# Mutations in a minibinder against a Triticum LRR domain protein

The starting design is a helical minibinder of 63 residues that cannot be placed on its target with confidence. The target is the At1g61320/AtMIF1 LRR domain-containing protein from Triticum, and the sequence used may be one domain of it.

Target sequence: MLTSLRIPHCLNRLKVLLVLSCPLLEDMTLDCGAPALHYRGSLIPMEFAAPLKLTKLSVELLPCHSALGFIFNELPATLLRLEMLSLSCTQLEGVDSVSRLSKCRSLHHLILNWTISDSARGTTDILDLGCLLEAAPSMEKLELHMVMDHFLHKRYRQEDGELRSLPSCPHSHLSLVHISGFIGEKDQLELALHIIHNATVLEALKIDPWPRTANPVRARVKSENRLANGRSVALAFLCKDDHRSVVSVLEDVGE

Starting design: GKAERVRDRLRDIVANGTDDDLYDYLVLQYDLVQANGPDPELTAVLMEYRAIYHERIARRANQ

The predicted pose of the binder on its target:
Amino acid sequence: MLTSLRIPHCLNRLKVLLVLSCPLLEDMTLDCGAPALHYRGSLIPMEFAAPLKLTKLSVELLPCHSALGFIFNELPATLLRLEMLSLSCTQLEGVDSVSRLSKCRSLHHLILNWTISDSARGTTDILDLGCLLEAAPSMEKLELHMVMDHFLHKRYRQEDGELRSLPSCPHSHLSLVHISGFIGEKDQLELALHIIHNATVLEALKIDPWPRTANPVRARVKSENRLANGRSVALAFLCKDDHRSVVSVLEDVGE
Amino acid sequence: GKAERVRDRLRDIVANGTDDDLYDYLVLQYDLVQANGPDPELTAVLMEYRAIYHERIARRANQ
């Protein structure tokens, strides 16, 4: 049974390394120059020999753990070269964890996959992700994919009070944004507005009520009411103020 | 009434269904309360089974 994986130096011609669902794996050592790594598995020690050529990293931890904490503890030297980072998270990482993305100075494409559990929803404020604009100032493309697992859904309505605004944080590089799992809750809307107001070169903001997930069980729990609410809120509150014509709202059937 | 029928179905799901079945039914019922307006009796039933769901998930995670 494989419990330790060593990728030797002789494999430096690899373009992509895929390590998917190796349940007995206890550690991994990479001594190759592959520019892309896709890891799906448990939290294990990883060691990377220098010099690293890694520019693309995708990490999905099973069971869900803090992928940001893992990356910064295990891969500090590689952070300067990363151009694309994809992470899975079970809770919103604290603002401190997200702010450490400033160490990824070459980062142009960030993909965050968030599952927000029912027990965590009451202590989770999605507007806190607004700090990504400050933390990743060179980011050109952001994908924020939310799986909203909580039971009590509250669609935003005008009578629910004023929308919050974060301090201005102009961002001169962010041009493409895709937010999925947008079911029209207040803090989701506040984050989308913050992005629109501060991403000065924004070319497209795609709002997708449909959650993007590899987990088929999560796909079965989608509520048509929540998808319709997401579309309705986006049309009423994001598209109405879209003077630059950058917002598009995707259909819930994925066409 | 409605709360009693929902409780009966939740009881059956806990006895004979999966954690995912329980989750799916709870989401449906919470969404219906949102759409139909406040129903304190039904909400109390849903809160009870929401707690049961969390207990089952916590137990599974510790296995």

All structures and outcomes here are computed, and none is measured in the laboratory. Each mutant changes a binder residue in the template, the best design so far, and is compared with that template.

## Y53->A

Y53 lies in helix 3 and has no assignable partner in the starting design. Relative to the template, predicted binding deteriorates with alanine. The mutation removes an aromatic ring, but the mutant also lacks a reliable pose, so no lost contact can be named.

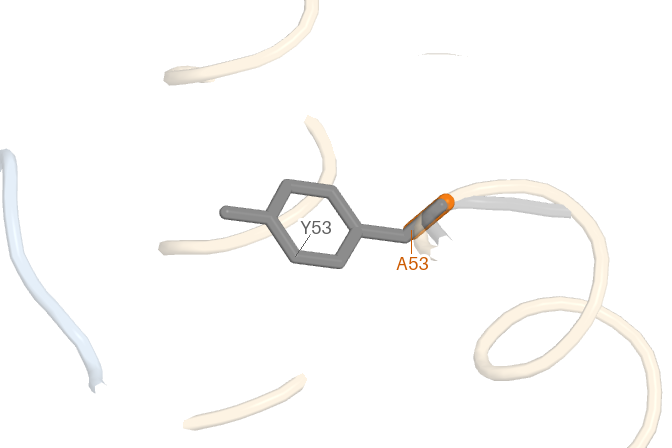
Y53->A, with the old binder laid onto the new pose, the old side chain gray and the new one orange; target residues, blue in other close-ups, are too distant to be drawn. In every panel, a dashed line is a polar contact in that particular model; the text goes by what most predictions agree on, which may be fewer bonds.

## R50->H

Histidine replaces the long, positively charged R50 of helix 3, whose contacts are undefined. Predicted affinity falls. Histidine is shorter and mostly neutral, but without a dependable placement, reach and charge remain only possible explanations.

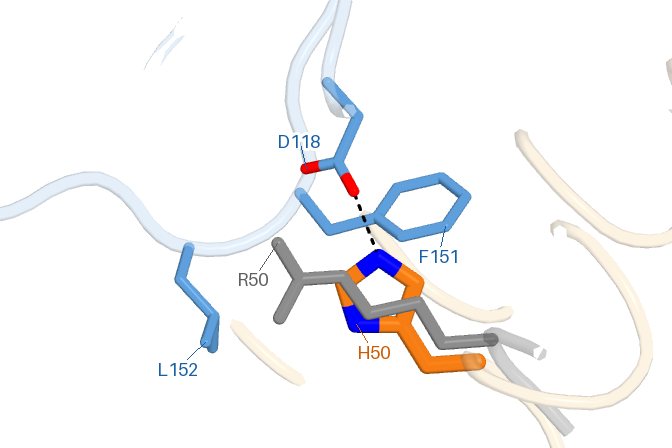
R50->H, with target D118, F151 and L152.

## H54->Y

H54, also in helix 3 and without known partners, becomes the larger tyrosine. Carrying H54->Y, the modelled complex appears less stable than the template's. Its geometry remains too uncertain to show why.

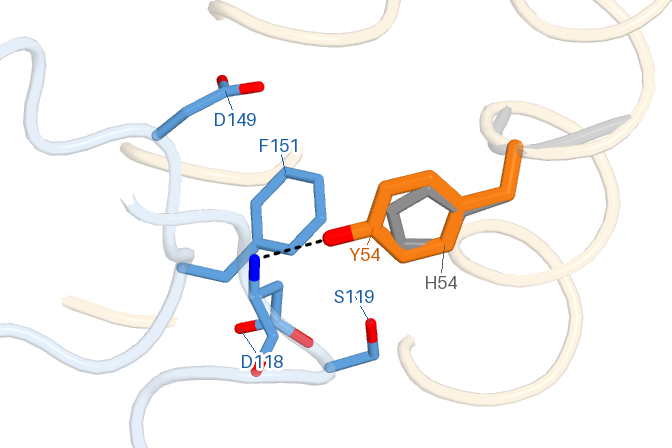
H54->Y, with the old binder laid onto the new pose beside target D118, S119, D149 and F151.

## D31->Y

The acidic D31 belongs to helix 2, whose position on the target is unresolved. If D31->Y is applied, binding is expected to weaken. A small charged group gives way to a bulky ring, and no trustworthy pose tells which difference matters.

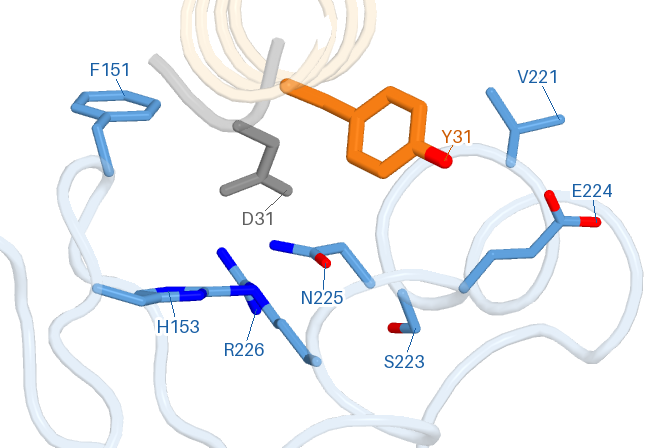
D31->Y, with target residues including S223, N225 and R226.

## L26->F

L26 in helix 2, with no established contacts, is exchanged for the aromatic phenylalanine. Against the template, predicted binding worsens. Hydrophobic character alone seems insufficient here, although the mutant's uncertain placement offers no structural explanation.

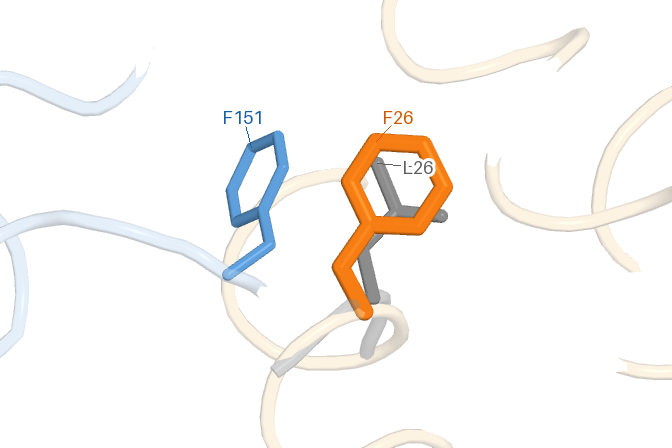
L26->F, with target F151.

## Q34->D

Aspartate shortens Q34 of helix 2, whose partners are undetermined, and adds a negative charge. Computed affinity stays about level. The binder still has no settled orientation, and the mutation is not retained.

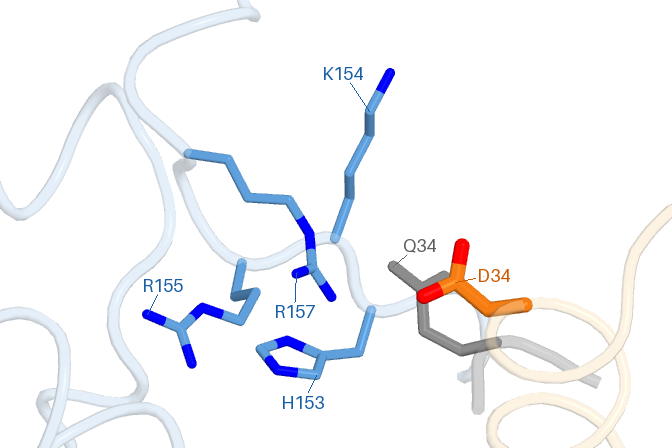
Q34->D, with target H153, K154, R155 and R157.

## Y23->V

Y23 in helix 2, for which no contact can be specified, becomes the small, branched valine. With Y23->V, the predicted complex appears less stable. No reliable contacts account for this, and the starting design remains the template.

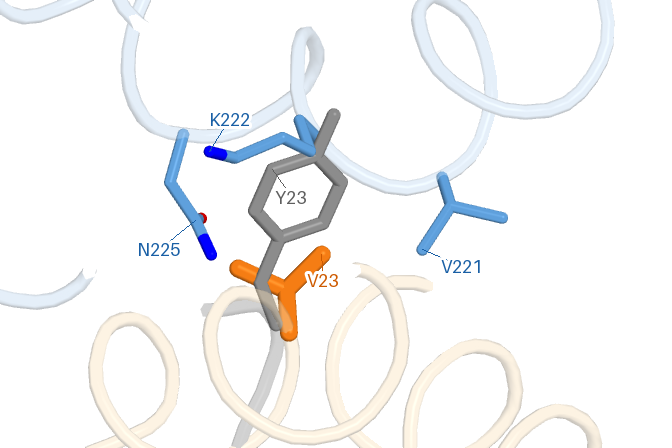
Y23->V, with the old binder laid onto the new pose beside target V221, K222 and N225.

## Y23->H

The same tyrosine is replaced by histidine, a smaller and more polar ring. With this mutation applied, binding is expected to strengthen. The binder now has a defined pose, in which H23 hydrogen-bonds to the backbone of target D149 and rests against target F151, both in a loop. Histidine probably places a polar group where tyrosine is too long to fit, while valine offers none. Y23->H is carried forward.

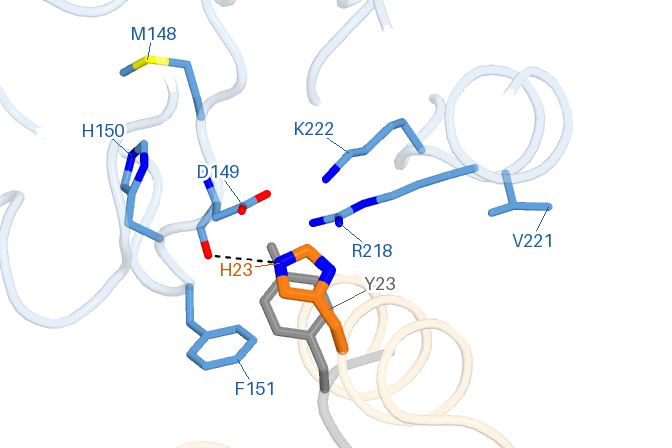
Y23->H, with target residues including D149, H150, F151 and R218.

## D31->S on the H23 template

In this template, D31 hydrogen-bonds to target S223 and forms a salt bridge with target R226. When serine takes its place, predicted binding deteriorates. The pose becomes uncertain again, plausibly because serine, like tyrosine before it, has no charge to pair with the arginine.

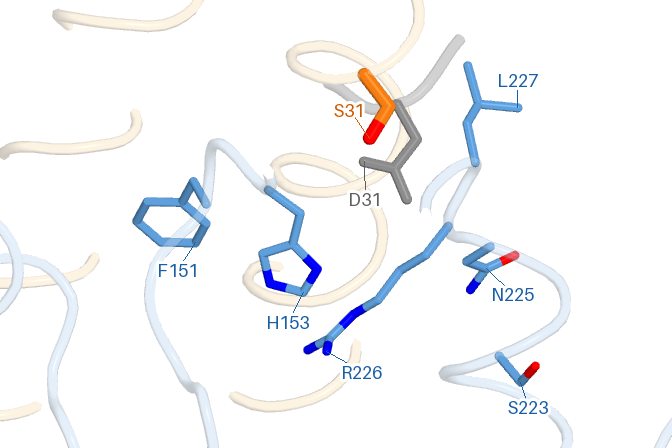
D31->S, with target residues including S223, N225 and R226.

## H54->R

Arginine replaces H54, which hydrogen-bonds to target D118 and lies against both D118 and S119 in a target helix. Predicted affinity drops sharply, and the placement is no longer reliable. Arginine could in principle pair with an aspartate, so the result suggests that histidine's compact shape matters more than added positive charge.

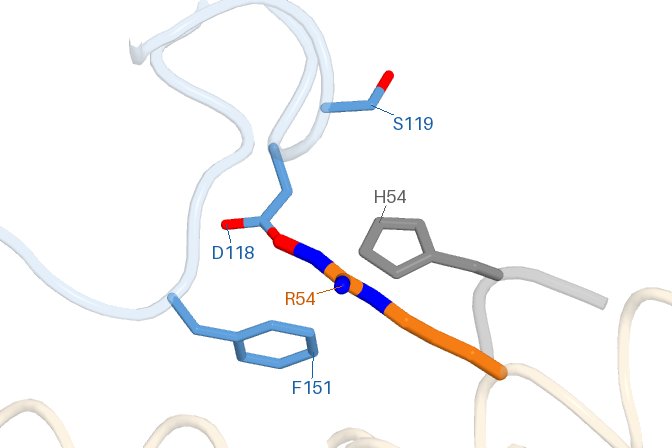
H54->R, with target D118, S119 and F151.

## H54->E

The same histidine, beside target D118 and S119, becomes glutamate. Carrying H54->E, the modelled complex appears less stable than the template's and loses its defined pose. Repulsion from D118 may contribute, but since tyrosine and arginine also fare worse, the likelier common cause is the loss of histidine's size and hydrogen-bonding geometry.

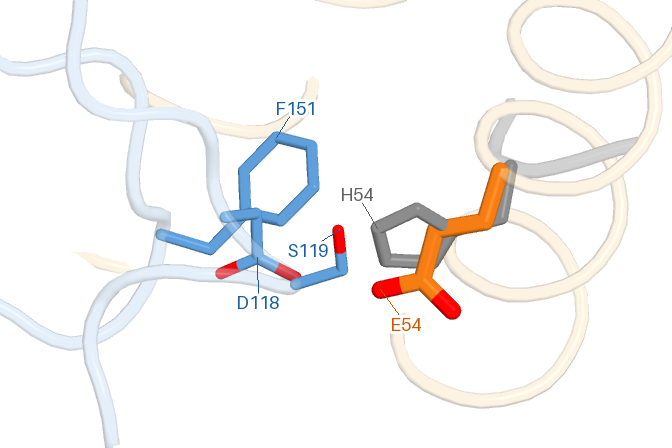
H54->E, with target D118, S119 and F151.

## V27->I

V27 in helix 2 sits against target F151. If it is lengthened to isoleucine, binding is predicted to improve. I27 keeps the F151 contact and also reaches target R226, suggesting that the extra carbon fills space between the two while preserving valine's branched shape. V27->I joins Y23->H in the template.

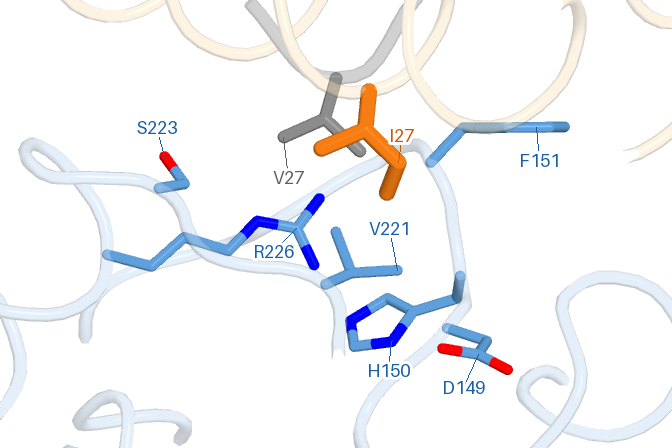
V27->I, with target residues including F151, V221 and R226.

## Y53->L

Leucine replaces Y53, which in this template packs against target F151. Relative to the template, predicted binding deteriorates greatly, and no dependable pose remains. Together with the alanine mutant, this suggests that a broad aromatic ring supplies packing that smaller aliphatic groups cannot.

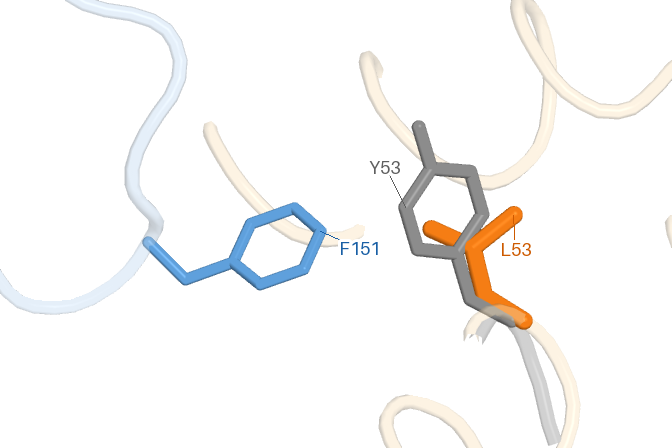
Y53->L, with the mutant laid onto the earlier design's pose beside target F151.

## Q34->T

Q34 touches target H153 and hydrogen-bonds to its backbone. With the shorter threonine, computed affinity is essentially flat. T34 only grazes H153, so the hydrogen bond appears to contribute little, in keeping with the earlier tolerance of aspartate. The template retains glutamine.

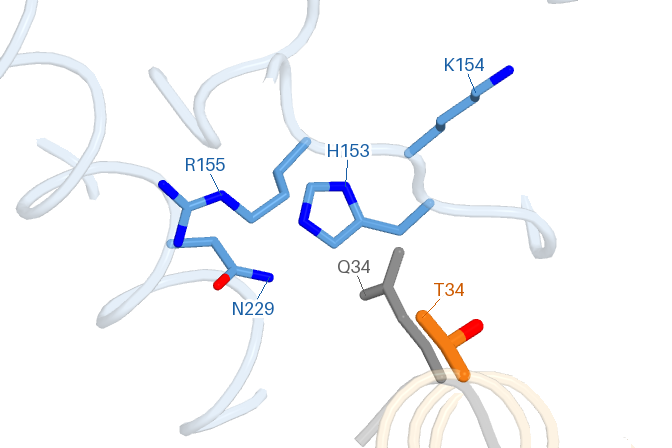
Q34->T, with target H153, K154, R155 and N229.

## D31->S on the H23/I27 template

Serine again replaces D31, which now packs against target R226 in addition to its salt bridge there and its hydrogen bond to target S223. The modelled complex appears far less stable than the template's, and the binder's position becomes unclear. Serine can form hydrogen bonds but lacks aspartate's reach and charge, which probably explains the loss in both backgrounds.

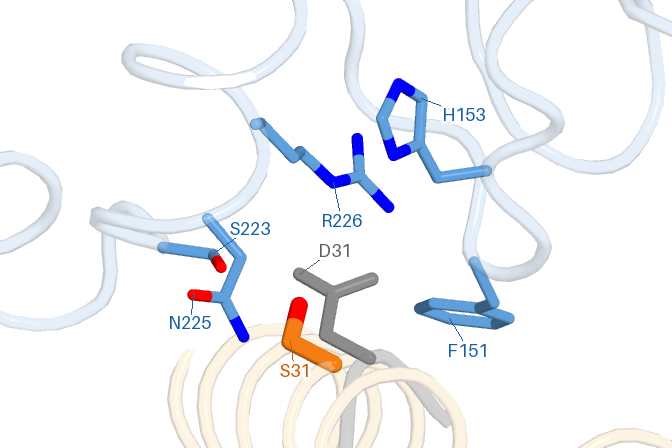
D31->S, with target F151, H153, S223, N225 and R226.

## R50->I

R50 forms a salt bridge with target D118 and leans on target F151. If R50->I is applied, binding is expected to fall steeply. The mutant cannot be placed reliably. Neither isoleucine nor the earlier histidine combines a long stem with a firmly positive tip, which seems necessary to engage both target residues.

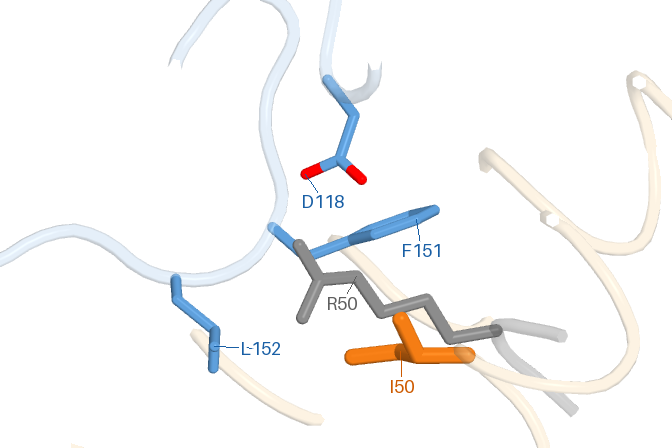
R50->I, with target D118, F151 and L152.

## L32->A

L32 in helix 2, which makes no consistent contact with the target, is trimmed to alanine. Against the template, predicted binding improves greatly. A32 merely brushes target N225, while binder L28 gains a contact with target V221. Removing bulk may let helix 2 settle better, and alanine favors helices, but these modest contact changes do not fully explain so large an effect. L32->A is retained.

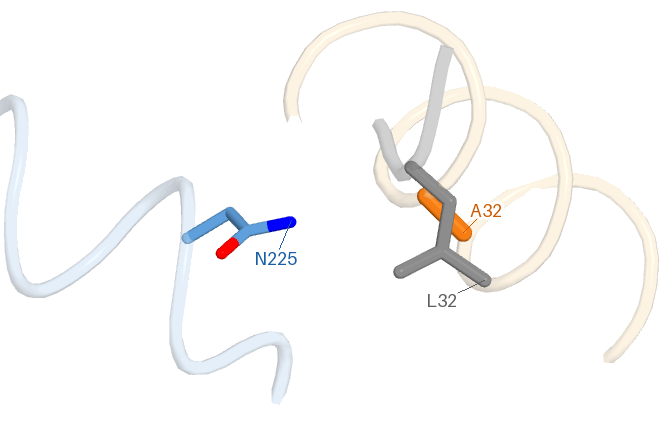
L32->A, with target N225.

## Y23->H/V27->I/L32->A

The best design of the series carries Y23->H/V27->I/L32->A. Its predicted binding is far better than that of the starting design, and its interface is modelled with confidence.

Final design: GKAERVRDRLRDIVANGTDDDLHDYLILQYDAVQANGPDPELTAVLMEYRAIYHERIARRANQ

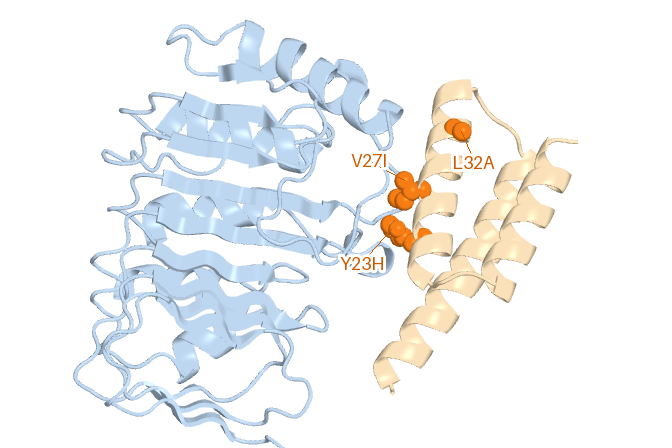
The whole final complex, with the target pale blue, the binder pale orange and the side chains changed by Y23->H/V27->I/L32->A as orange spheres.

The predictions favor a binder that surrounds target F151, using H23, L26, I27 and Y30 from helix 2 and R50 and Y53 from helix 3. Within this cluster they prefer histidine at 23, which hydrogen-bonds to the target's D149 backbone and to its R218. They also prefer leucine over phenylalanine at 26, isoleucine over valine at 27, and an aromatic ring at 53. Alongside, binder I27 and L28 cover target V221.

Around this core, the favored side chains match the target's charges and polar groups. Binder D31 pairs with target R226, while binder R50 and H54 engage target D118 through a salt bridge and a hydrogen bond, respectively. Binder D20 and D24 pair with target R218, although no mutant tests them, or L28 and Y30. Position 34 tolerates the polar replacements tried, and position 32 does much better with a small alanine than with leucine. The changes to avoid, by these predictions, are removing the charge at 31 or 50, giving up the ring at 23 or 53, and exchanging H54 for a bulkier or charged residue.